Designing a minibinder against a PhoU domain protein

The binder covers a largely helical surface, with an adjoining loop, on a PhoU domain-containing protein from unclassified Candidatus Melainabacteria. The structures and outcomes described here are a structural model's predictions, plausible but untested.

Target sequence: MTTRTPLRRDLADLKQKVYILGEKCIEISDLYNSLLESYSNKLEERLINITNEVKKESKELNDQCFLVLTLQQPLIRDLRFVIGSLQIVLSLEKSTEYYLSTISLLSGVHIIKAEIKDHLKKMASVVTELLKASLTLYLSFNLDSVKETTKLFSEINYLHDLLYKQILKEVACESGEKAQIEAQLLSTIRSLEKISDLIANITEQVYYIIVGKNQ

Starting binder, 93 residues: RRRRLFDLDDFDEDDDDDRRFLRHARSFFKKLGWKELSFLENWLEKLLFDADEDDDDDDDDDDDSDDARERRRRRRLLRFFRALLRQYRRRRR

Folding the sequences together gives this model.
């Protein structure tokens, strides 16, 4: 069809900004992993500040997507790209809300059983790996990477189920403050699972954009 | 010609540019499946909800009238686009 240079530039700019938003989400996930290792009010404040940046940039990207949709008349493939990228932006933003919702619970992690703490750190680390792999998939549009994201997602689910059982066992055998902190870890692993689901949606949106399945 | 800002207060069905926008929106929706249209409608509802909250705050604060005008313009454009989408979805059902 016709070459649409202003649309091409808008789509390229959109893609780059979505990737940059994703890099900020990676930084949030790295901070979360550091807080799990050793809690710090300073790192918590930094994570909160970056979350606020993500919210602001997500709002700007929503406005940009809206302008492209209404002003540029994207063709069906470019239309899927805008819609898919918008869904990725919303998934990234929502994932940061899940990180933030459990951040205060990390101050008590130092008193839990070392085995549970180690598995929790591993689960959070694999979520970071999944996020990185999914953003690389978005940037490259190379479906060969789907095997890696599928493997990482499966590992996260395995660690979730393992931790769920370990935590319930410890809660059943304990009382007082330690039992309360361990019960709060159920919320933490649930949030990490929700984050991994949101990140898996990024892979689904990339597939949608590339393959072009319409209903 | 390169970029147009829609102004819903001045929408005129007799204006060639406004008629082209209306045809563009309908052609755009025609290319989407039901899932994409549903996603877009929910997305626009969220944007309008957030914009309505910002507008209530801005009505009490006149610190930057240019920003306030732009936010009001964007909100009106969002309402117009949502209305077109809802009308299209009702008819396509």
């Amino acid at each position: 069809m016709t070459t649409r240079t202003p649309l091409r530039r808008d789509l390229a700019d959109l893609k780059q900004k979505v990737y940059i938003l994703g890099e900020k989400c990676i930084e949030i996930s790295d901070l979360y992993n550091s807080l799990l290792e050793s809690y710090s009010n300073k790192l918590e404040e930094r994570l909160i500040n970056i979350t606020n940046e993500v919210k602001k940039e997500s709002k700007e990207l929503n406005d940009q997507c809206f302008l492209v949709l209404t002003l540029q008349q994207p063709l069906i493939r470019d239309l899927r790209f805008v819609i898919g990228s918008l869904q990725i932006v919303l998934s990234l933003e929502k994932s940061t809300e899940y990180y933030l919702s459990t951040i205060s619970l990390l101050s008590g992690v130092h008193i839990i059983k070392a085995e549970i703490k180690d598995h929790l750190k591993k689960m959070a680390s694999v979520v970071t790996e999944l996020l990185k792999a999914s953003l690389t998939l978005y940037l490259s549009f190379n479906l060969d990477s789907v095997k890696e994201t599928t493997k990482l997602f499966s590992e996260i689910n395995y660690l979730h189920d393992l931790l769920y059982k370990q935590i319930l066992k410890e809660v059943a055998c304990e009382s007082g403050e330690k039992a309360q902190i361990e019960a709060q870890l159920l919320s933490t692993i649930r949030s990490l699972e929700k984050i991994s689901d949101l990140i898996a949606n990024i892979t689904e949106q990339v597939y949608y954009i590339i393959v072009g399945k319409n209903q | 010609r390169r970029r147009r800002l829609f102004d819903l207060d001045d929408f005129d069905e007799d204006d060639d540019d406004d008629r082209r926008f209306l045809r563009h929106a309908r052609s755009f929706f025609k290319k989407l499946g039901w899932k994409e249209l549903s996603f877009l409608e929910n997305w626009l509802e969220k944007l309008l909800f957030d914009a309505d909250e910002d507008d209530d705050d801005d009505d009490d604060d006149d610190d930057d009238s240019d920003d306030a005008r732009e936010r009001r313009r964007r909100r009106r454009l969002l309402r117009f686009f949502r209305a077109l989408l809802r009308q299209y979805r009702r008819r396509r059902r």

On the target, the nonpolar Phe66, Leu69, Leu79, Ile83, Leu86 and Leu90 lie alongside the polar Lys59, Asn62, Asp63 and Gln87, and the loop includes Gln73 to Ile76. Each step makes one or more swaps in the template, the best binder so far, and is compared with it.

What do Leu32Lys, Phe39Trp and Phe81Asn do to the starting design? Predicted binding is reduced, and the variant cannot be placed reliably. In the template, Leu32 rests on target Leu79 and Ile83, Phe39 on target Leu86, Gln87 and Leu90, and Phe81 on target Phe66. Polar replacements probably suit these oily partners poorly, and tryptophan may be too bulky.

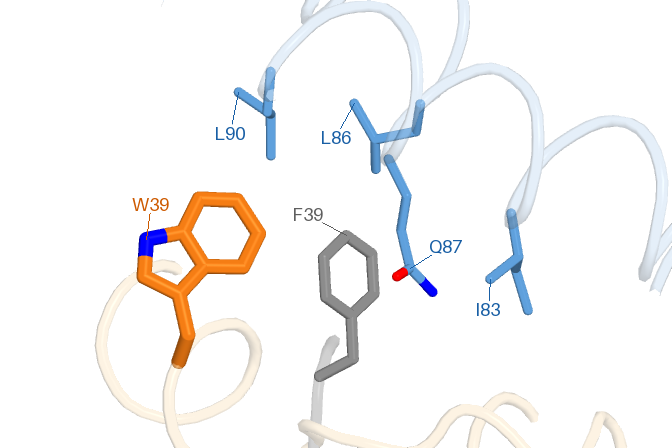
Phe39Trp, overlaid on the earlier pose, near target Ile83, Leu86, Gln87 and Leu90, with the old side chain gray, the new one orange and target residues blue. The close-ups each come from a single predicted structure, whose polar contacts are dashed; only those that persist from model to model count as bonds in the text.

How do Glu36Gln and Trp43Arg fare? The pair scores below the template, with no dependable pose. Binder Glu36 normally lies against target Tyr208, while Trp43 hydrogen-bonds to target Asn62 and covers Cys65, Phe66, Leu69 and Leu86. Putting a charge in that mostly nonpolar site is a likely cost, though either swap could contribute.

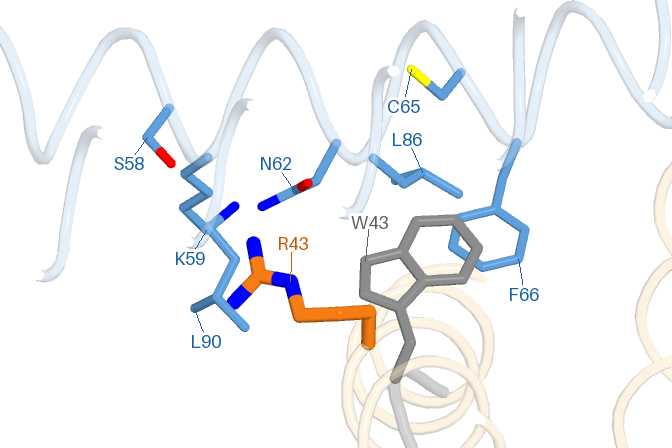
Trp43Arg near target Asn62, Cys65, Phe66 and Leu86.

What about Trp43His, Leu44Ser and Leu78Ile? This variant is predicted to bind more weakly, and its position is uncertain. All three original residues touch target Phe66. Histidine and serine offer less nonpolar surface and isoleucine changes the shape, which may leave that ring poorly covered.

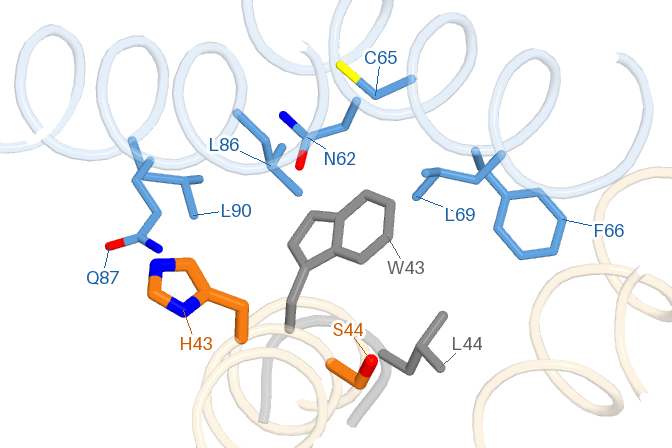
Trp43His and Leu44Ser, overlaid on the earlier pose, near target Asn62, Phe66 and Leu86.

Does Ala51His make a difference? Predicted binding is essentially unchanged, and the template stays. Binder Ala51 has no lasting contact, whereas histidine reaches target Asp63 with a hydrogen bond. Meanwhile the salt bridge from binder Asp54 to target Lys59 disappears, so gain and loss may cancel.

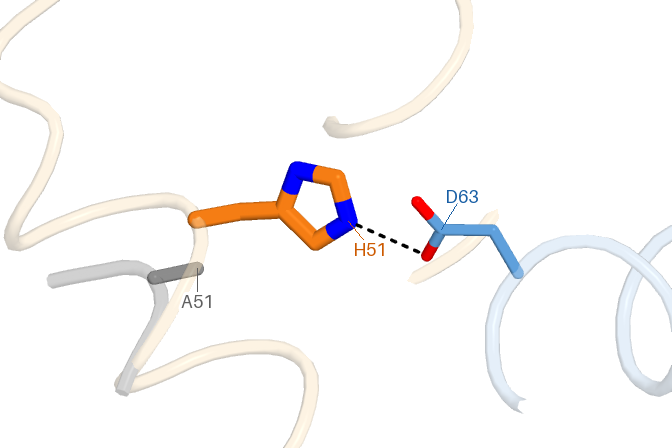
Ala51His beside target Asp63.

What follows from Gly33Asn, Phe39Leu and Arg92Ser? Together they are expected to hurt, and no clear binding arrangement emerges. Of the original residues, only Phe39 steadily touches the target. Leucine may cover target Leu86 and Leu90 less fully, though losing a flexible glycine from the binder's loop could also matter.

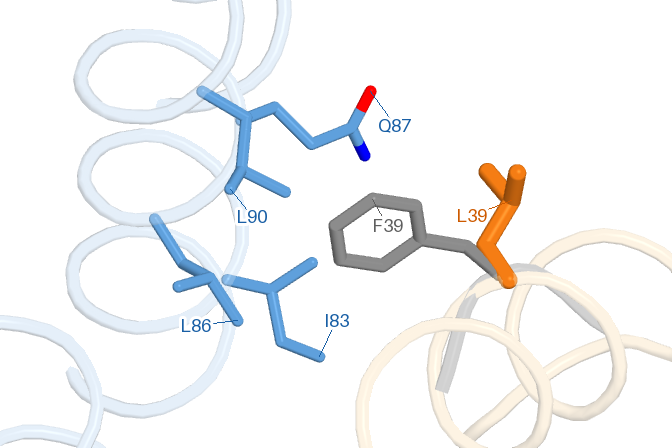
Phe39Leu, overlaid on the earlier pose, near target Leu86, Gln87 and Leu90.

And Leu40Tyr with Arg92Gln? The variant scores below the template and lacks a trustworthy pose. Binder Leu40 sits against target Ile83, while Arg92 makes no regular contact. Crowding by the larger tyrosine is one possible explanation.

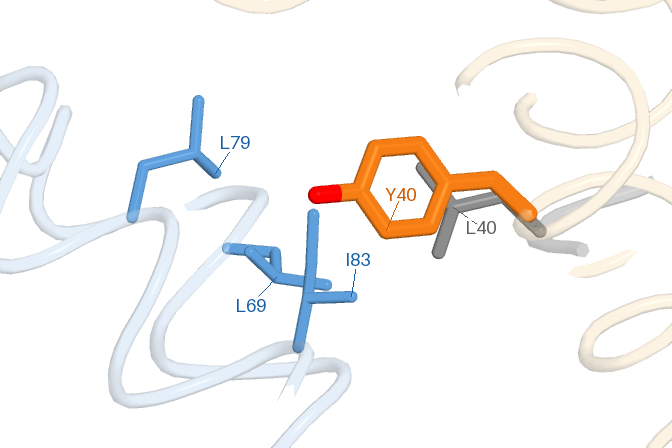
Leu40Tyr, overlaid on the earlier pose, near target Leu69, Leu79 and Ile83.

What does Phe21Arg do alone? It is predicted to bind more tightly and becomes the template. The phenylalanine rests on target Thr70, which the arginine only grazes. The binder shifts, and its Asp54 loses the salt bridge to target Lys59. These contacts do not explain the gain, although the new placement may fit better overall.

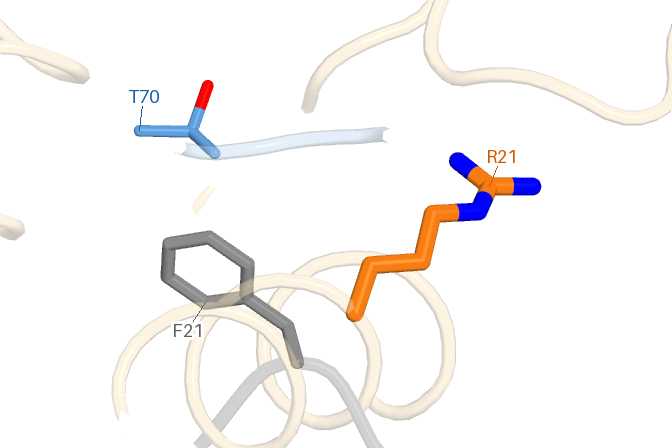
Phe21Arg beside target Thr70.

How does the template respond to Phe6Arg and Trp43Phe? Predicted binding is sharply reduced, and the pose becomes unreliable. Binder Phe6 has no steady partner, which points to position 43. Phenylalanine is smaller than tryptophan and lacks the ring NH that can bond to target Asn62.

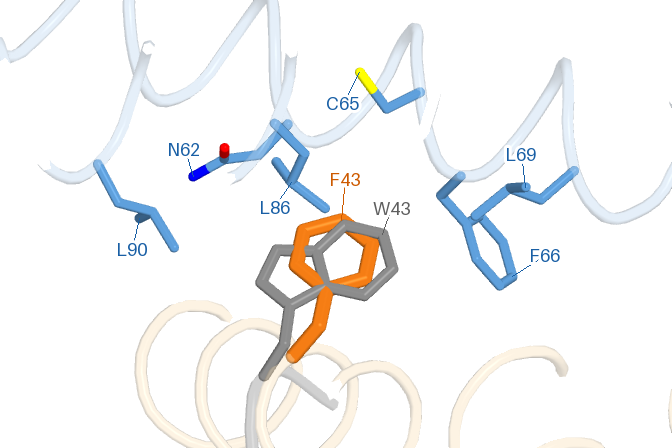
Trp43Phe near target Asn62, Cys65, Phe66, Leu69 and Leu86.

What comes of Asp7Ser, Phe28Gln and Arg74Phe? Predicted binding is improved, and all three are carried forward. Binder position 28 leaves target Leu69 and Leu79 to touch Leu75 and hydrogen-bond to the backbone of Ile76. Binder position 74 trades a salt bridge with target Asp63 for packing against Phe66 and Leu67, and position 7 still has no steady contact.

As the pose shifts, binder Arg21 meets target Gln73, binder His24 bonds to the backbone of target Gln73 and Pro74, and binder Leu47 leaves target Asn62. Pairing with the loop and covering more nonpolar surface could both contribute.

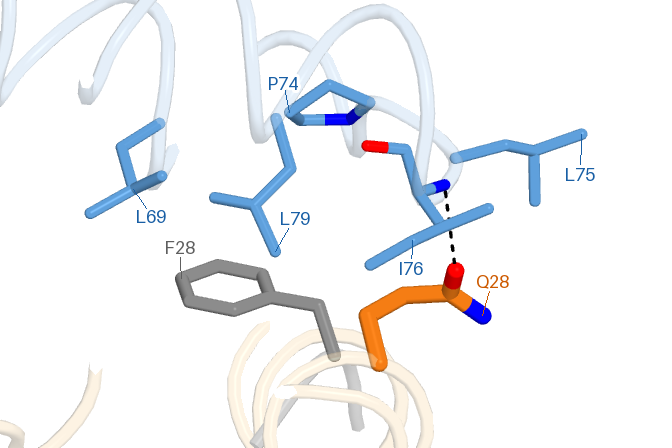
Phe28Gln near target Leu69, Leu75, Ile76 and Leu79.

Where do Arg20Ile, Trp43Tyr and Phe81Tyr lead? The variant scores far below the template and cannot be positioned with confidence. Binder Arg20 only brushes target Gln73, but Trp43 holds Asn62 and its neighbors, and Phe81 now lies on target Phe66, Leu69 and Thr70. The tyrosines may bury hydroxyl groups without suitable partners.

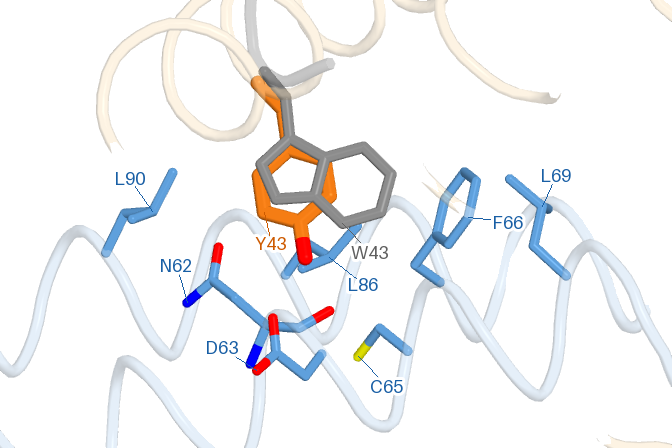
Trp43Tyr, overlaid on the earlier pose, near target Asn62, Phe66 and Leu86.

What is the effect of Glu36Asp and Leu44Ile? They are expected to hurt considerably. The shorter Asp36 keeps the hydrogen bond to target Tyr208 but no longer packs against it. Ile44 still touches target Phe66, while binder Leu32 loses target Ile76. The contact changes look modest for such a drop, though isoleucine's branching near the backbone may also strain the helix.

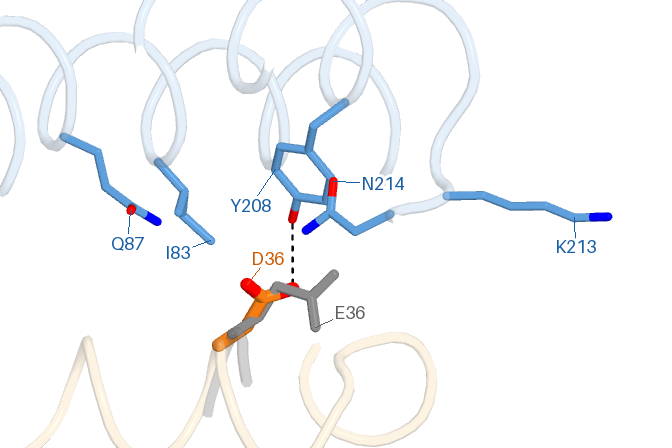
Glu36Asp near target Gln87, Tyr208 and Lys213.

How do Asp16Glu, His24Gln and Leu77Met compare? This combination is predicted to bind more weakly. Binder Gln24 barely reaches target Gln73 and lacks histidine's bonds to the loop backbone, and binder Arg21 loses target Leu71. Met77 keeps target Phe66 and adds Thr70, while position 16 has no steady contact either way. A looser hold around the loop may be responsible.

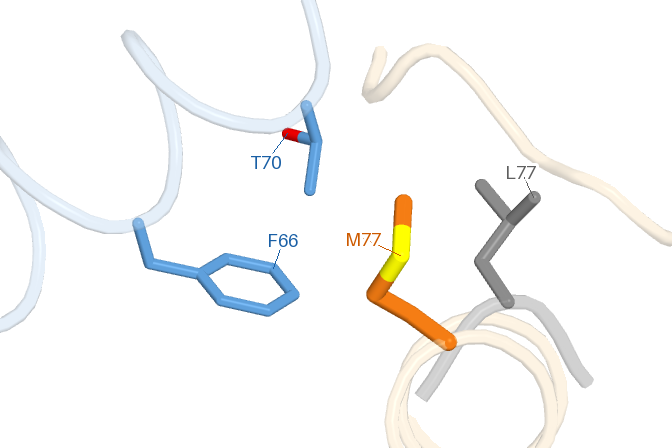
Leu77Met near target Phe66 and Thr70, with the old binder overlaid on the new pose.

What happens with Trp43Phe and Leu77Val? Predicted binding is greatly reduced. Binder Phe43 still touches target Asn62, Phe66 and Leu86, but loses the hydrogen bond to Asn62 and the contact with Cys65. Val77 stays on target Phe66, and binder Phe39 loses target Leu90. The smaller side chains probably fill the interface less well.

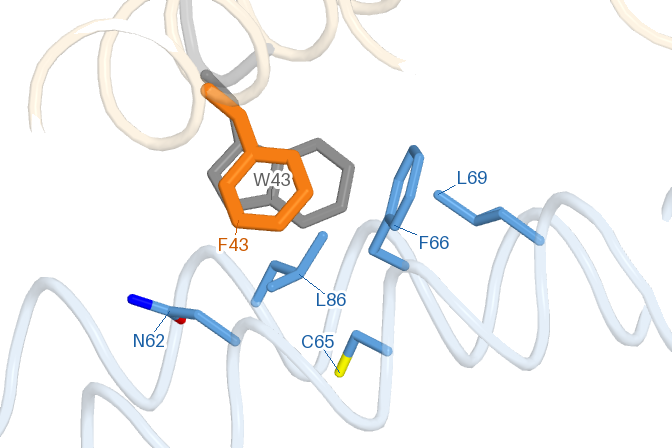
Trp43Phe near target Asn62, Cys65, Phe66 and Leu86.

What do Lys31Gln, Lys46Arg and Leu77Met bring? The variant scores above the template and replaces it. Binder position 31 moves from target Ile76 to Leu79, Arg46 grazes target Leu90, and Met77 touches target Leu71 as well as Phe66. Binder His24 gives up its loop contacts, but the backbone of Arg21 bonds to target Gln73, Leu22 meets target Thr70, and Gln28 bonds to the backbone of target Leu69.

Leu77Met has now appeared in both a gain and a loss, as has the breaking of His24's bonds, so neither seems decisive alone.

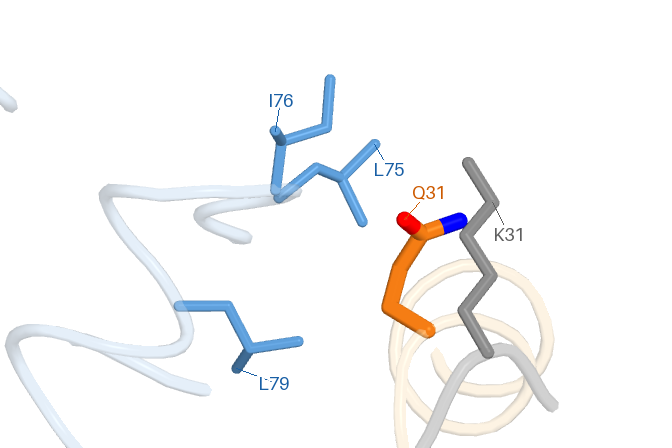
Lys31Gln near target Leu75, Ile76 and Leu79.

How do His24Ala and Ser27Arg turn out? They are expected to help, and both are kept. Binder Ala24 nestles against target Gln73, which histidine by now hardly touches, while Arg27 has less contact with target Leu75 than serine did. Binder Arg21 loses its backbone bond to target Gln73, and Leu22 leaves target Thr70. A small side chain may let the loop sit closer, but the contacts explain the gain only partly.

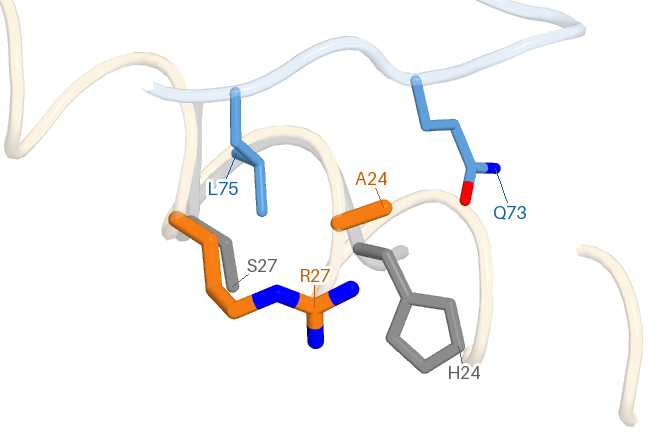
His24Ala and Ser27Arg near target Gln73 and Leu75.

This last template is the best design overall, scoring far above the start with a confidently predicted interface. It carries Asp7Ser, Phe21Arg, His24Ala, Ser27Arg, Phe28Gln, Lys31Gln, Lys46Arg, Arg74Phe and Leu77Met.

Final binder: RRRRLFSLDDFDEDDDDDRRRLRAARRQFKQLGWKELSFLENWLERLLFDADEDDDDDDDDDDDSDDARERRRFRRMLRFFRALLRQYRRRRR

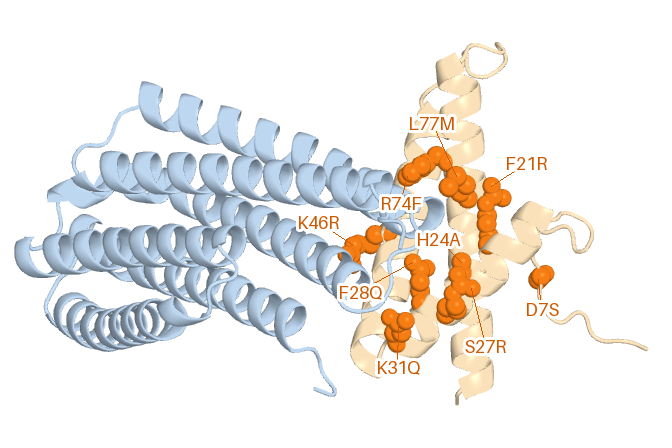
The final complex, with the target pale blue, the binder pale orange and side chains that differ from the start as orange spheres.

What, then, does this target want from a binder? The predictions favor nonpolar cover for target Phe66, supplied by binder Trp43, Leu44, Leu47, Phe74, Met77, Leu78 and Phe81. Tryptophan at 43 has the strongest case, since it combines broad packing with a hydrogen bond to target Asn62. Every variant replacing it scores lower, although each carries other swaps too.

The predictions also favor binder Leu32, Phe39 and Leu40 against the nonpolar strip running from target Leu79 to Leu90, and a full-length Glu36 against target Tyr208. At the target's loop, they lean toward a small residue at binder position 24 and glutamines at 28 and 31 that can bond to the backbone. Binder position 21 does better with arginine than phenylalanine. The salt bridge from binder Asp54 to target Lys59 is present in the final design but seems dispensable.

On this modelled evidence, avoid shrinking the binder's central nonpolar side chains, adding charges or hydroxyl groups among them, or assuming that a chemically similar replacement is harmless.